# Learning what a VOC domain-containing protein favors in a nanobody binder

Target, a VOC domain-containing protein from Alphaproteobacteria: MSKLLGIDHIDIVVQDPESMAQFLQSVGFSVHRRTAHGGGSIELIFPGEGEQPILELTSPTDGEGKARPLGLRHLALRASDIQEIFELFHKQGLPVRGEPRVVADTGRTLINLTDPEGGTLQIVDGP

Starting binder, a nanobody, with each chain numbered sequentially as shown: QVQLVESGGGLVQAGGSLRLSCAASGYTSGIWALGWFRQAPGKEREGVAAMRWDDGKTLYADSVKGRFTISRDKGKNTVYLQMDSLKPEDTATYYCAARDRRSRGNGYDQWGQGTQVTVSS

Predicted complex (target, then binder):
Amino acid sequence: MSKLLGIDHIDIVVQDPESMAQFLQSVGFSVHRRTAHGGGSIELIFPGEGEQPILELTSPTDGEGKARPLGLRHLALRASDIQEIFELFHKQGLPVRGEPRVVADTGRTLINLTDPEGGTLQIVDGP
Amino acid sequence: QVQLVESGGGLVQAGGSLRLSCAASGYTSGIWALGWFRQAPGKEREGVAAMRWDDGKTLYADSVKGRFTISRDKGKNTVYLQMDSLKPEDTATYYCAARDRRSRGNGYDQWGQGTQVTVSS
């Protein structure tokens, strides 16, 4: 049986990722990883009980200098079997954008759904 | 931790071929995927190809589909990148990377030191 295993990551566009990361570390977050790709981002994790999602702080401009709206960029859920989740959601009539796609940059398969406000809910596989 | 060592880089003329190897050692039971990345001077590092460890599923960037082939030797925990029909644009440092079963976020967890591939016209 296919399962959504939990929140994999939350991607938030913030004005100053380094300043926000320092603030969040002051309340207990740890930096998991930094990337320079796509204008840069900082992945944070809170050292709590159980599996904790990654909080991804994303730059307000992409690698080409285009602005991104501040705030929630997308929520990503992790699936045990993304093909089964795709088929289930497609059969339910949920607004899935295309078929599962594999991305070499992460080794993950993903699908995107359009939420009621026109934003993105992402489903990913893998750890 | 897993350790990754790349080999097989070198100088080759356009249209030629090279085969890169990535040997994994240490904590190899935790590998979920191995991938190849490349970085040319002044450019962002980009994913080239990856292989899912348990089912052998392969993944390719559009820029290399049909020219590059990722394969593996599970007995030696080694992944290969066969690069055919090489172009000057393929010139880069090539890195092997591993994603652990316990990984978080969208990144790979361990990286090799890289091997240089130079394609001359």

Nothing here was measured in a lab: the structures are computed models, and each effect is called from how a structure prediction model scores the interface.

## Step 1: K to R at 57, S to R at 103, N to G at 106

The first baseline is the starting binder. What happens when K becomes R at position 57 in CDR2, while CDR3 takes S to R at position 103 and N to G at position 106?

Prediction: the variant comes out far behind, and the baseline stays. K57 makes only slight contact with target V102, and S103 packs against target P127. N106 does more: its side chain hydrogen-bonds to target R108, it packs on T106, and its backbone bonds to E43. The model finds no reliable placement for the variant, so there are no new contacts to compare. Glycine has no side chain to replace the bond to R108, which may be part of the loss.

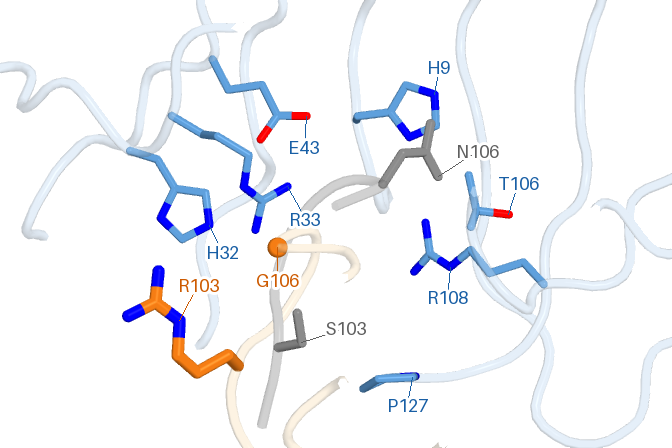
N to G at position 106 and S to R at position 103, laid onto the earlier pose, with the old side chains gray, the new ones orange and target residues including E43, R108 and P127 blue. Each close-up shows one of several predicted models, with close polar atoms joined by dashes; a bond that most other predictions lack is treated as absent in the text.

## Step 2: R to Y at 99, S to M at 103

Both mutations sit in CDR3. How does the baseline respond to R to Y at position 99 together with S to M at position 103?

Prediction: binding is sharply reduced, so the baseline is kept. R99 packs on target R108 despite the like charge, and S103 rests against P127. The variant gets no trustworthy pose. Tyrosine removes a like-charge contact and methionine offers more nonpolar surface, so the old contacts do not explain so large a drop.

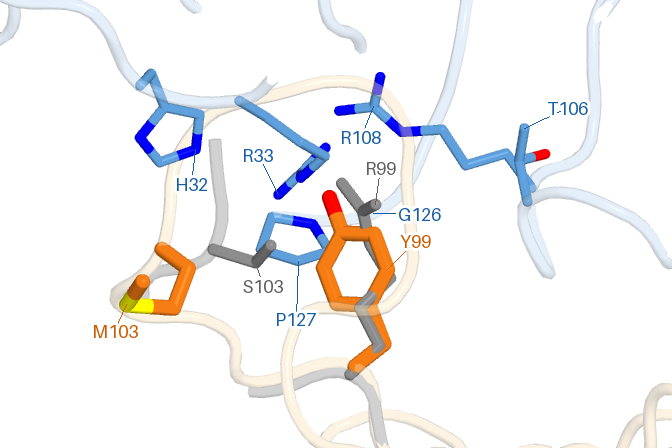
R to Y at position 99 and S to M at position 103, laid onto the earlier pose, near target R108 and P127.

## Step 3: R to Y at 52, L to Y at 59, R to Q at 104

Here CDR2 receives R to Y at position 52 and L to Y at position 59, and CDR3 receives R to Q at position 104. Does the interface accept all three?

Prediction: this one falls far behind, and the baseline does not move. R52 forms a salt bridge with target D125 and hydrogen-bonds to T109 and the backbone of G107. L59 packs on V102. R104 has a salt bridge with E51, hydrogen-bonds to the backbone of Q52, and packs on H32, E51 and I54. No dependable pose emerges for the variant. Tyrosine and glutamine are uncharged, so neither can keep its arginine's salt bridge, a likely share of the cost.

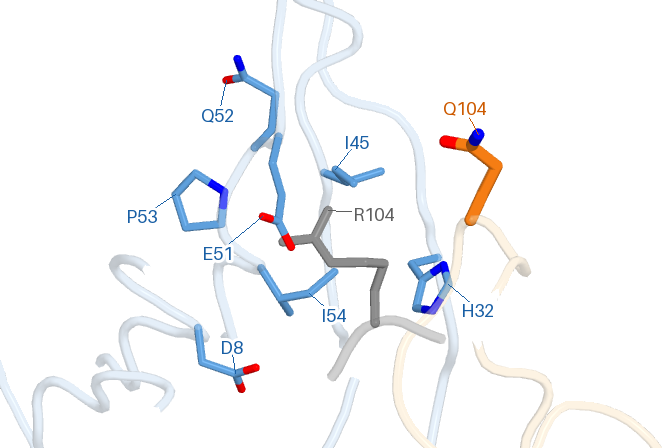
R to Q at position 104, laid onto the earlier pose, with target residues including H32, E51 and I54.

## Step 4: S to D at 29, R to K at 52, N to D at 106

Now S becomes D at position 29 in CDR1, R becomes K at position 52 in CDR2, and N becomes D at position 106 in CDR3. Where does this leave the design?

Prediction: binding is improved, and all three mutations join the baseline. Position 29 has no steady target contact before or after. K52 keeps the salt bridge with target D125 and the bond to T109, but not the one to the G107 backbone. D106 still packs on T106 and keeps its backbone bond to E43, yet it loses the bond to R108 and sits near the acids D11, E43 and E56. Elsewhere, R99 gains a bond to the T106 backbone, while W32 loses its packing on G107 and R108. These mixed contacts do not clearly explain the gain, and no single mutation can claim it.

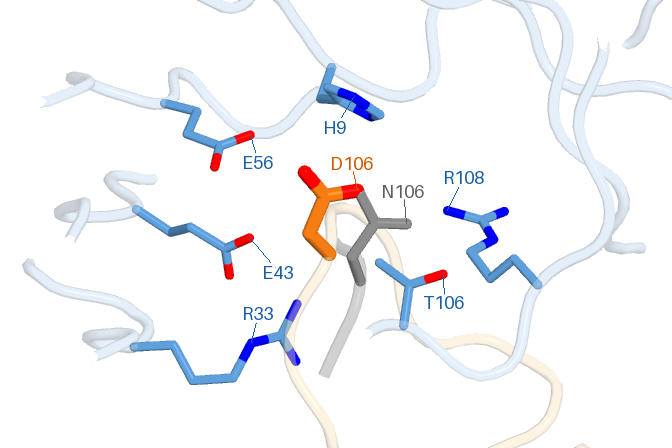
N to D at position 106, with target residues including E43, E56, T106 and R108.

## Step 5: A to V at 33, K to L at 57, L to P at 59, R to K at 99

Four mutations arrive together: A to V at position 33 in CDR1, K to L at position 57 and L to P at position 59 in CDR2, and R to K at position 99 in CDR3. Do they help?

Prediction: the variant comes out ahead, and all four are carried forward. V33 touches target T106 and G107 only lightly, and L57 just reaches V102. P59 preserves the packing of L59 on V102, V103 and A104. K99 gives up R99's packing on R108 and its bond to the T106 backbone, but also its closeness to the like-charged R33 and R108. Elsewhere, D106 gains a salt bridge with R108, and W32 packs on R108 again. The attraction between D106 and R108 may contribute, though the four mutations cannot be separated.

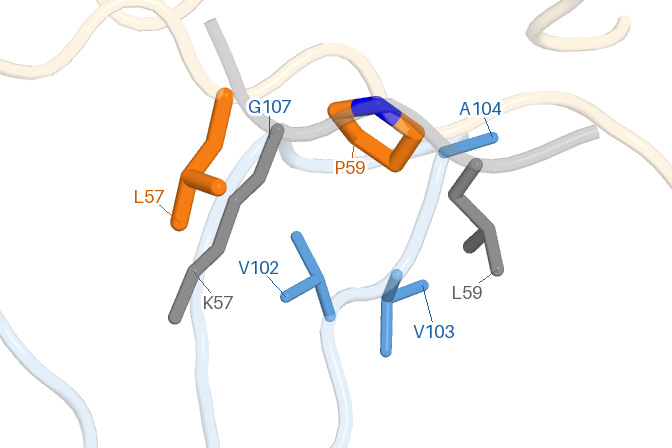
L to P at position 59 and K to L at position 57, with target V102, V103, A104 and G107.

## Step 6: L to D at 57, R to K at 102

What if L becomes D at position 57 in CDR2 and R becomes K at position 102 in CDR3?

Prediction: binding is essentially unchanged, so the baseline stays as it is. D57 packs on target V102, where L57 had only a light touch. Position 102 has no steady target contact with either residue, and both carry a positive charge. With so little altered at the interface, a near-tie is unsurprising.

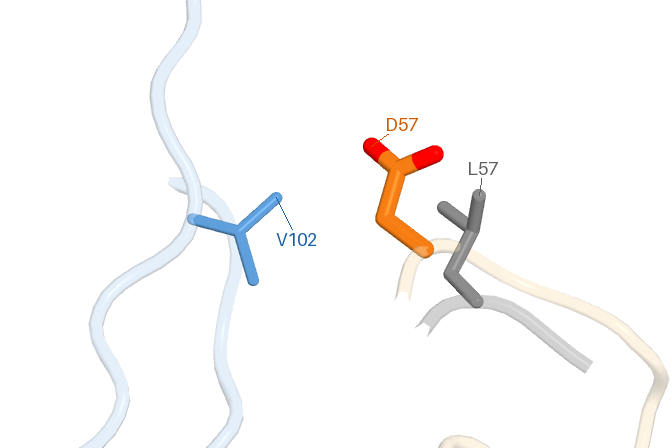
L to D at position 57, with target V102.

## Step 7: K to T at 99, S to W at 103, R to I at 104, G to S at 105

All four mutations fall in CDR3: K to T at position 99, S to W at position 103, R to I at position 104 and G to S at position 105. Can the loop absorb them?

Prediction: the result is far behind the baseline, which is retained. K99 barely meets target T106, and S103 hydrogen-bonds to R33. R104 packs on D8 and R78, and its side chain bonds to the backbone of P127. Backbone bonds link R104 to R33, and G105 to D8 and R108. The model cannot place the variant with confidence. Isoleucine is nonpolar and cannot replace R104's side-chain hydrogen bond, one plausible factor among four mutations.

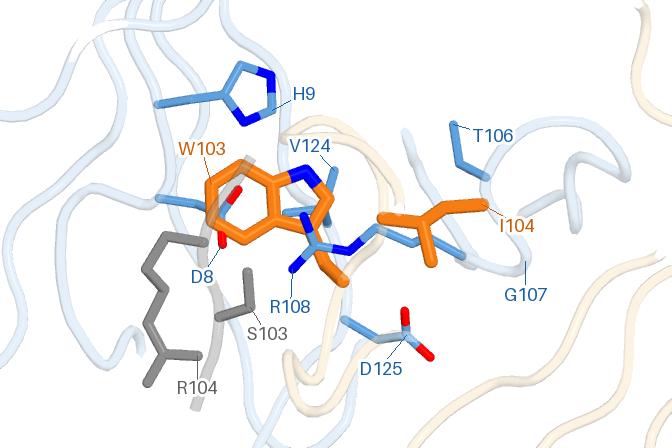
R to I at position 104 and S to W at position 103, laid onto the earlier pose, with target residues including D8, R108 and D125.

## Step 8: R to P at 102, D to N at 109

CDR3 changes twice more, with R to P at position 102 and D to N at position 109. How much does the pair matter?

Prediction: binding is greatly reduced, and neither mutation is kept. P102 only grazes target P127, where R102 had no steady contact. D109 holds a salt bridge with R33; N109 has no steady contact at all. Elsewhere, S103 loses its bond to R33, and R104 loses its packing on D8 and its bond to the P127 backbone. Asparagine is neutral, so the lost charge pairing with R33 probably hurts, but the proline may matter too.

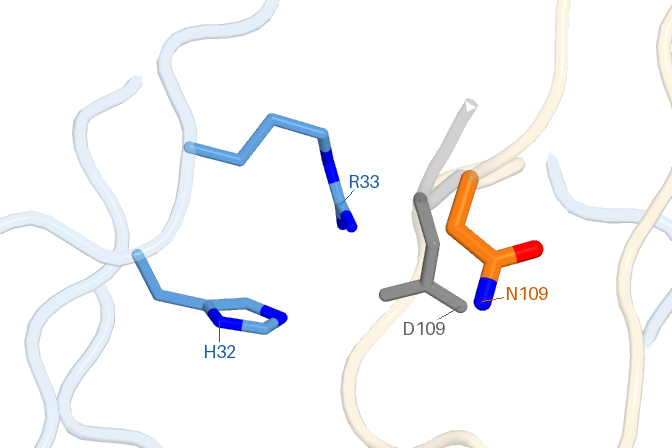
D to N at position 109, with target H32 and R33.

## Step 9: L to P at 57, R to K at 104, G to K at 107

This step combines L to P at position 57 in CDR2 with R to K at position 104 and G to K at position 107 in CDR3. Is keeping a positive charge at position 104 enough?

Prediction: the variant lands far behind, leaving the baseline in place. L57 brushes target V102. R104 packs on D8 and R78 and bonds to the P127 backbone, and G107 makes a backbone bond to E43. No convincing pose is available for the variant. Lysine keeps the charge at 104, but at 107 it puts a long side chain where glycine has none, which may crowd the loop. The trial does not isolate either effect.

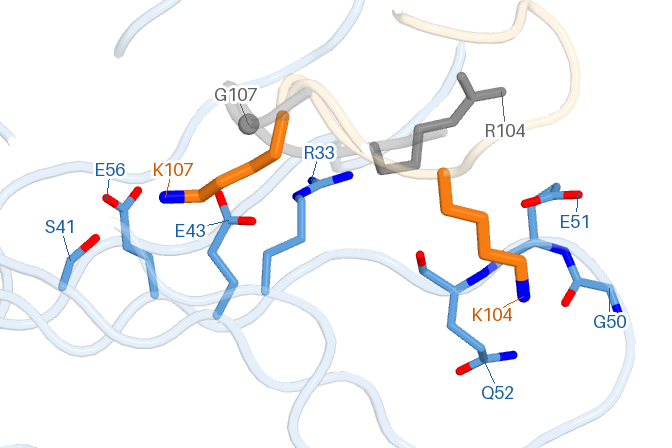
R to K at position 104 and G to K at position 107, laid onto the earlier pose, with target residues including R33, E43 and E51.

## Step 10: R to Y at 104, D to T at 106, G to E at 107

Three CDR3 positions change: R to Y at position 104, D to T at position 106 and G to E at position 107. Do new contacts make up for old ones?

Prediction: they do not; the variant trails by a wide margin and the baseline holds. Y104 packs on target E51 and I54, but loses R104's contacts with D8, R78, R33 and P127. T106 packs on H9 and hydrogen-bonds to E43, while D106's salt bridge with R108 disappears. E107 swaps the backbone bond to E43 for one to R33, and packs on R33 and T35. Elsewhere, P59 loses its packing on V103 and A104. Threonine has no charge to pair with R108, which likely contributes.

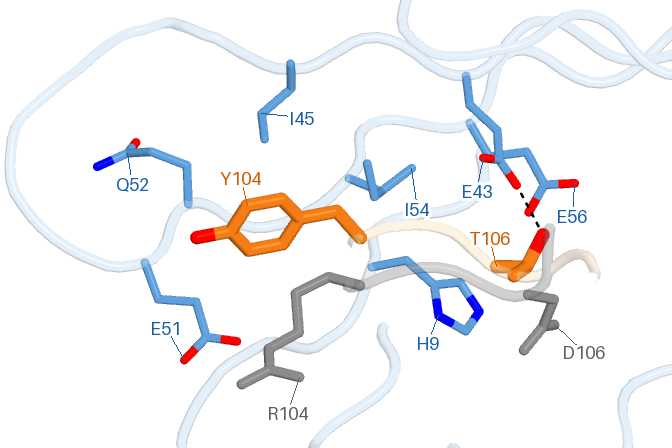
R to Y at position 104 and D to T at position 106, with target residues including H9, E43, E51 and I54.

## Step 11: T to A at 58, S to W at 103

Next come T to A at position 58 in CDR2 and S to W at position 103 in CDR3. What does a large aromatic side chain do here without the other CDR3 mutations of step 7?

Prediction: binding is improved, and both mutations enter the baseline. Position 58 has no steady target contact before or after. W103 trades S103's hydrogen bond to target R33 for packing on H32 and I45. Elsewhere, L57 now packs on V102, R104 on P53, and Y108 bonds to the D105 backbone. Tryptophan's broad aromatic surface probably helps, although T to A at position 58 was not tested separately.

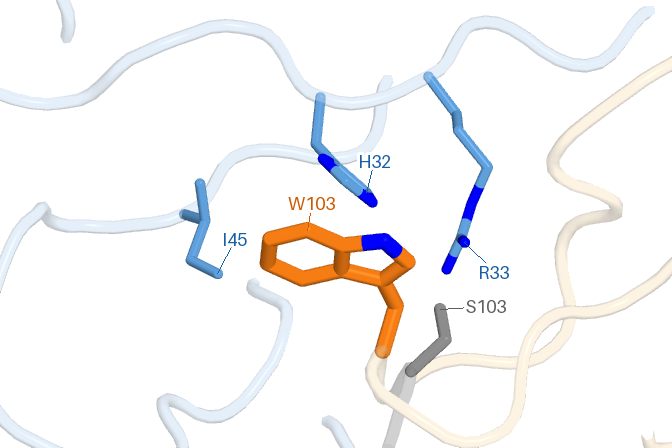
S to W at position 103, with target H32, R33 and I45.

## Step 12: W to L at 32, R to I at 101

Consider W to L at position 32 in CDR1 alongside R to I at position 101 in CDR3. Will smaller or uncharged nonpolar side chains serve?

Prediction: the variant comes out far behind, and the baseline is unchanged. W32 packs on target R108, D125, G126 and P127, while R101 packs on P127. The variant has no pose worth reading. Leucine is smaller than tryptophan and not aromatic, so it probably covers less of this patch, though R101 may also matter.

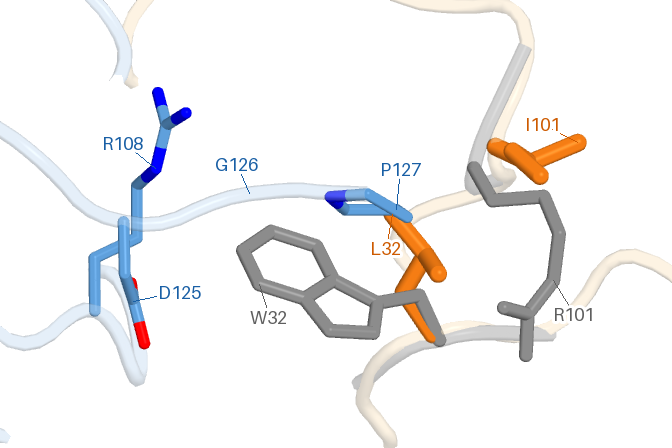
W to L at position 32 and R to I at position 101, laid onto the earlier pose, with target R108, D125, G126 and P127.

## Step 13: R to A at 104, G to A at 105

What follows when neighboring CDR3 positions both become alanine, R to A at position 104 and G to A at position 105?

Prediction: binding is strongly reduced, and the baseline remains. R104 packs on target D8, E51, P53 and R78, and its side chain bonds to the P127 backbone. G105 makes backbone bonds to D8 and R108. The variant's placement is too uncertain to interpret. Alanine is too short to replace arginine's reach, a likely cause, but the change at 105 is not separated from it.

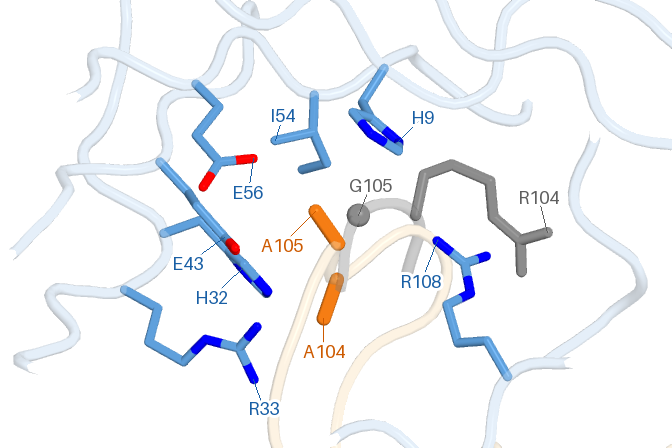
R to A at position 104 and G to A at position 105, with target residues including H32, R33 and R108.

## Step 14: L to S at 57, D to H at 106, G to D at 107

CDR2 takes L to S at position 57, and CDR3 takes D to H at position 106 and G to D at position 107. Can histidine stand in for the acid?

Prediction: the combination ends up far behind, so the baseline carries on. L57 packs on target V102. D106 packs on T106 and forms a salt bridge with R108, despite the nearby acids D8 and E56. G107 contributes its backbone bond to E43. The variant yields no reliable pose. Histidine carries no negative charge to pair with R108, which may explain part of the drop.

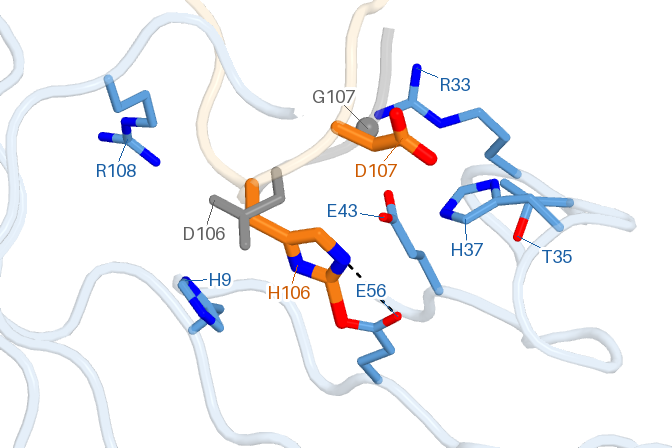
D to H at position 106 and G to D at position 107, with target residues including E43, E56 and R108.

## Step 15: D to E at 106, D to L at 109

In CDR3, D becomes E at position 106 and L at position 109. Does a longer acid work at the first position, and a nonpolar residue at the second?

Prediction: the variant is far behind, and the baseline stands. E106 hydrogen-bonds to target H9 and packs on H9 and T106, but the salt bridge with R108 is gone. L109 scarcely meets H32 and R33, whereas D109 packs on R33 and pairs with its charge. Elsewhere, E44 loses contacts with G38 and G39, and K52 loses its bond to T109. Leucine cannot form a salt bridge with R33, a probable contributor.

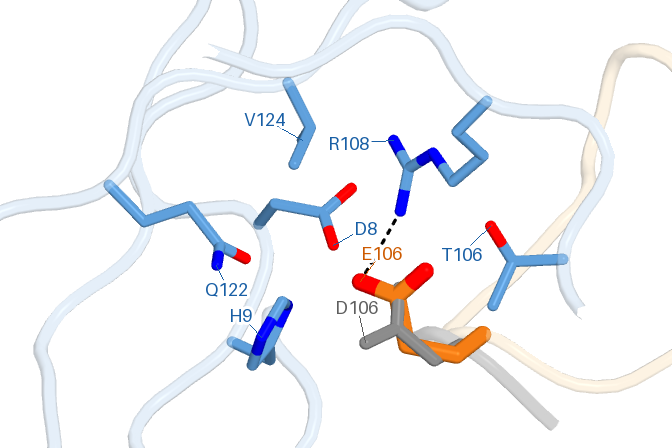
D to E at position 106, with target residues including D8, H9, T106 and R108.

## Step 16: V to D at 33, K to V at 52, D to Q at 106

Charges shift in every CDR: V to D at position 33, K to V at position 52 and D to Q at position 106. Does the interface tolerate it?

Prediction: binding is heavily reduced, and the baseline is kept. V33 lightly touches target T106 and G107. K52 packs on R108, bonds to T109 and forms a salt bridge with D125, while D106 pairs with R108. No firm pose is found for the variant. Valine and glutamine are uncharged, so both salt bridges would be lost, a likely part of the result.

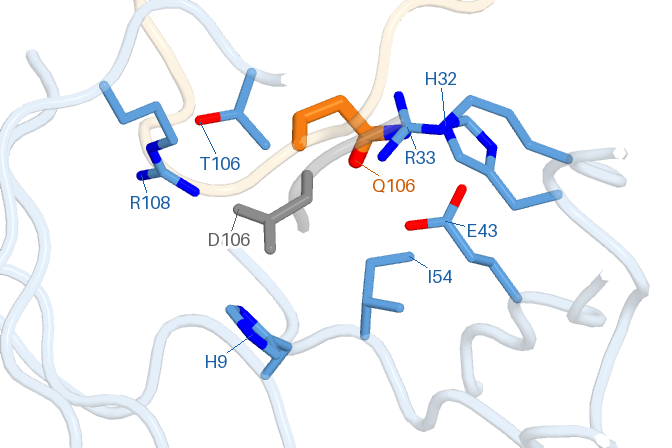
D to Q at position 106, laid onto the earlier pose, with target residues including H9, E43, T106 and R108.

## The overall best design

The best design is the baseline set at step 11, predicted to be far better than the start. It carries D29, V33, K52, L57, A58, P59, K99, W103 and D106.

Final binder: QVQLVESGGGLVQAGGSLRLSCAASGYTDGIWVLGWFRQAPGKEREGVAAMKWDDGLAPYADSVKGRFTISRDKGKNTVYLQMDSLKPEDTATYYCAAKDRRWRGDGYDQWGQGTQVTVSS

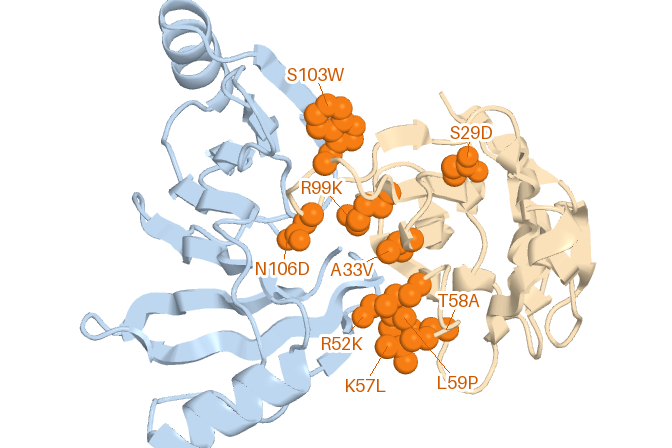
The whole final complex, with the target pale blue, the binder pale orange and the side chains that differ from the start shown as orange spheres.

## What this target wants from a binder

The predictions favor a positive side chain at position 52, facing target D125 and T109. Both R and K appear in workable designs, while Y and V appear only in combinations that fall far behind. At position 32, they favor keeping the broad aromatic W against R108, D125, G126 and P127; L was tried only alongside another mutation.

In CDR3, D106 and D109 pair with target R108 and R33. The predictions favor keeping D at both, since every replacement tried for these acids sits in a losing combination, even E at 106. R104 also looks worth keeping: Q, I, K, Y and A all coincide with large losses, so charge alone may not suffice. W at 103 suits the patch formed by H32 and I45, but it failed alongside other CDR3 mutations, so its surroundings matter.

Glycine is the safer choice at 105 and 107, where the backbone contacts the target and every added side chain accompanied a large loss. Position 59 accepts L or P against V102, and position 57 looks more tolerant, with L and D nearly equal.

The main things to avoid are removing the charges that pair with D125, R108 and R33, and filling the CDR3 glycines. Because the mutations came in groups, these remain predicted preferences rather than proven rules.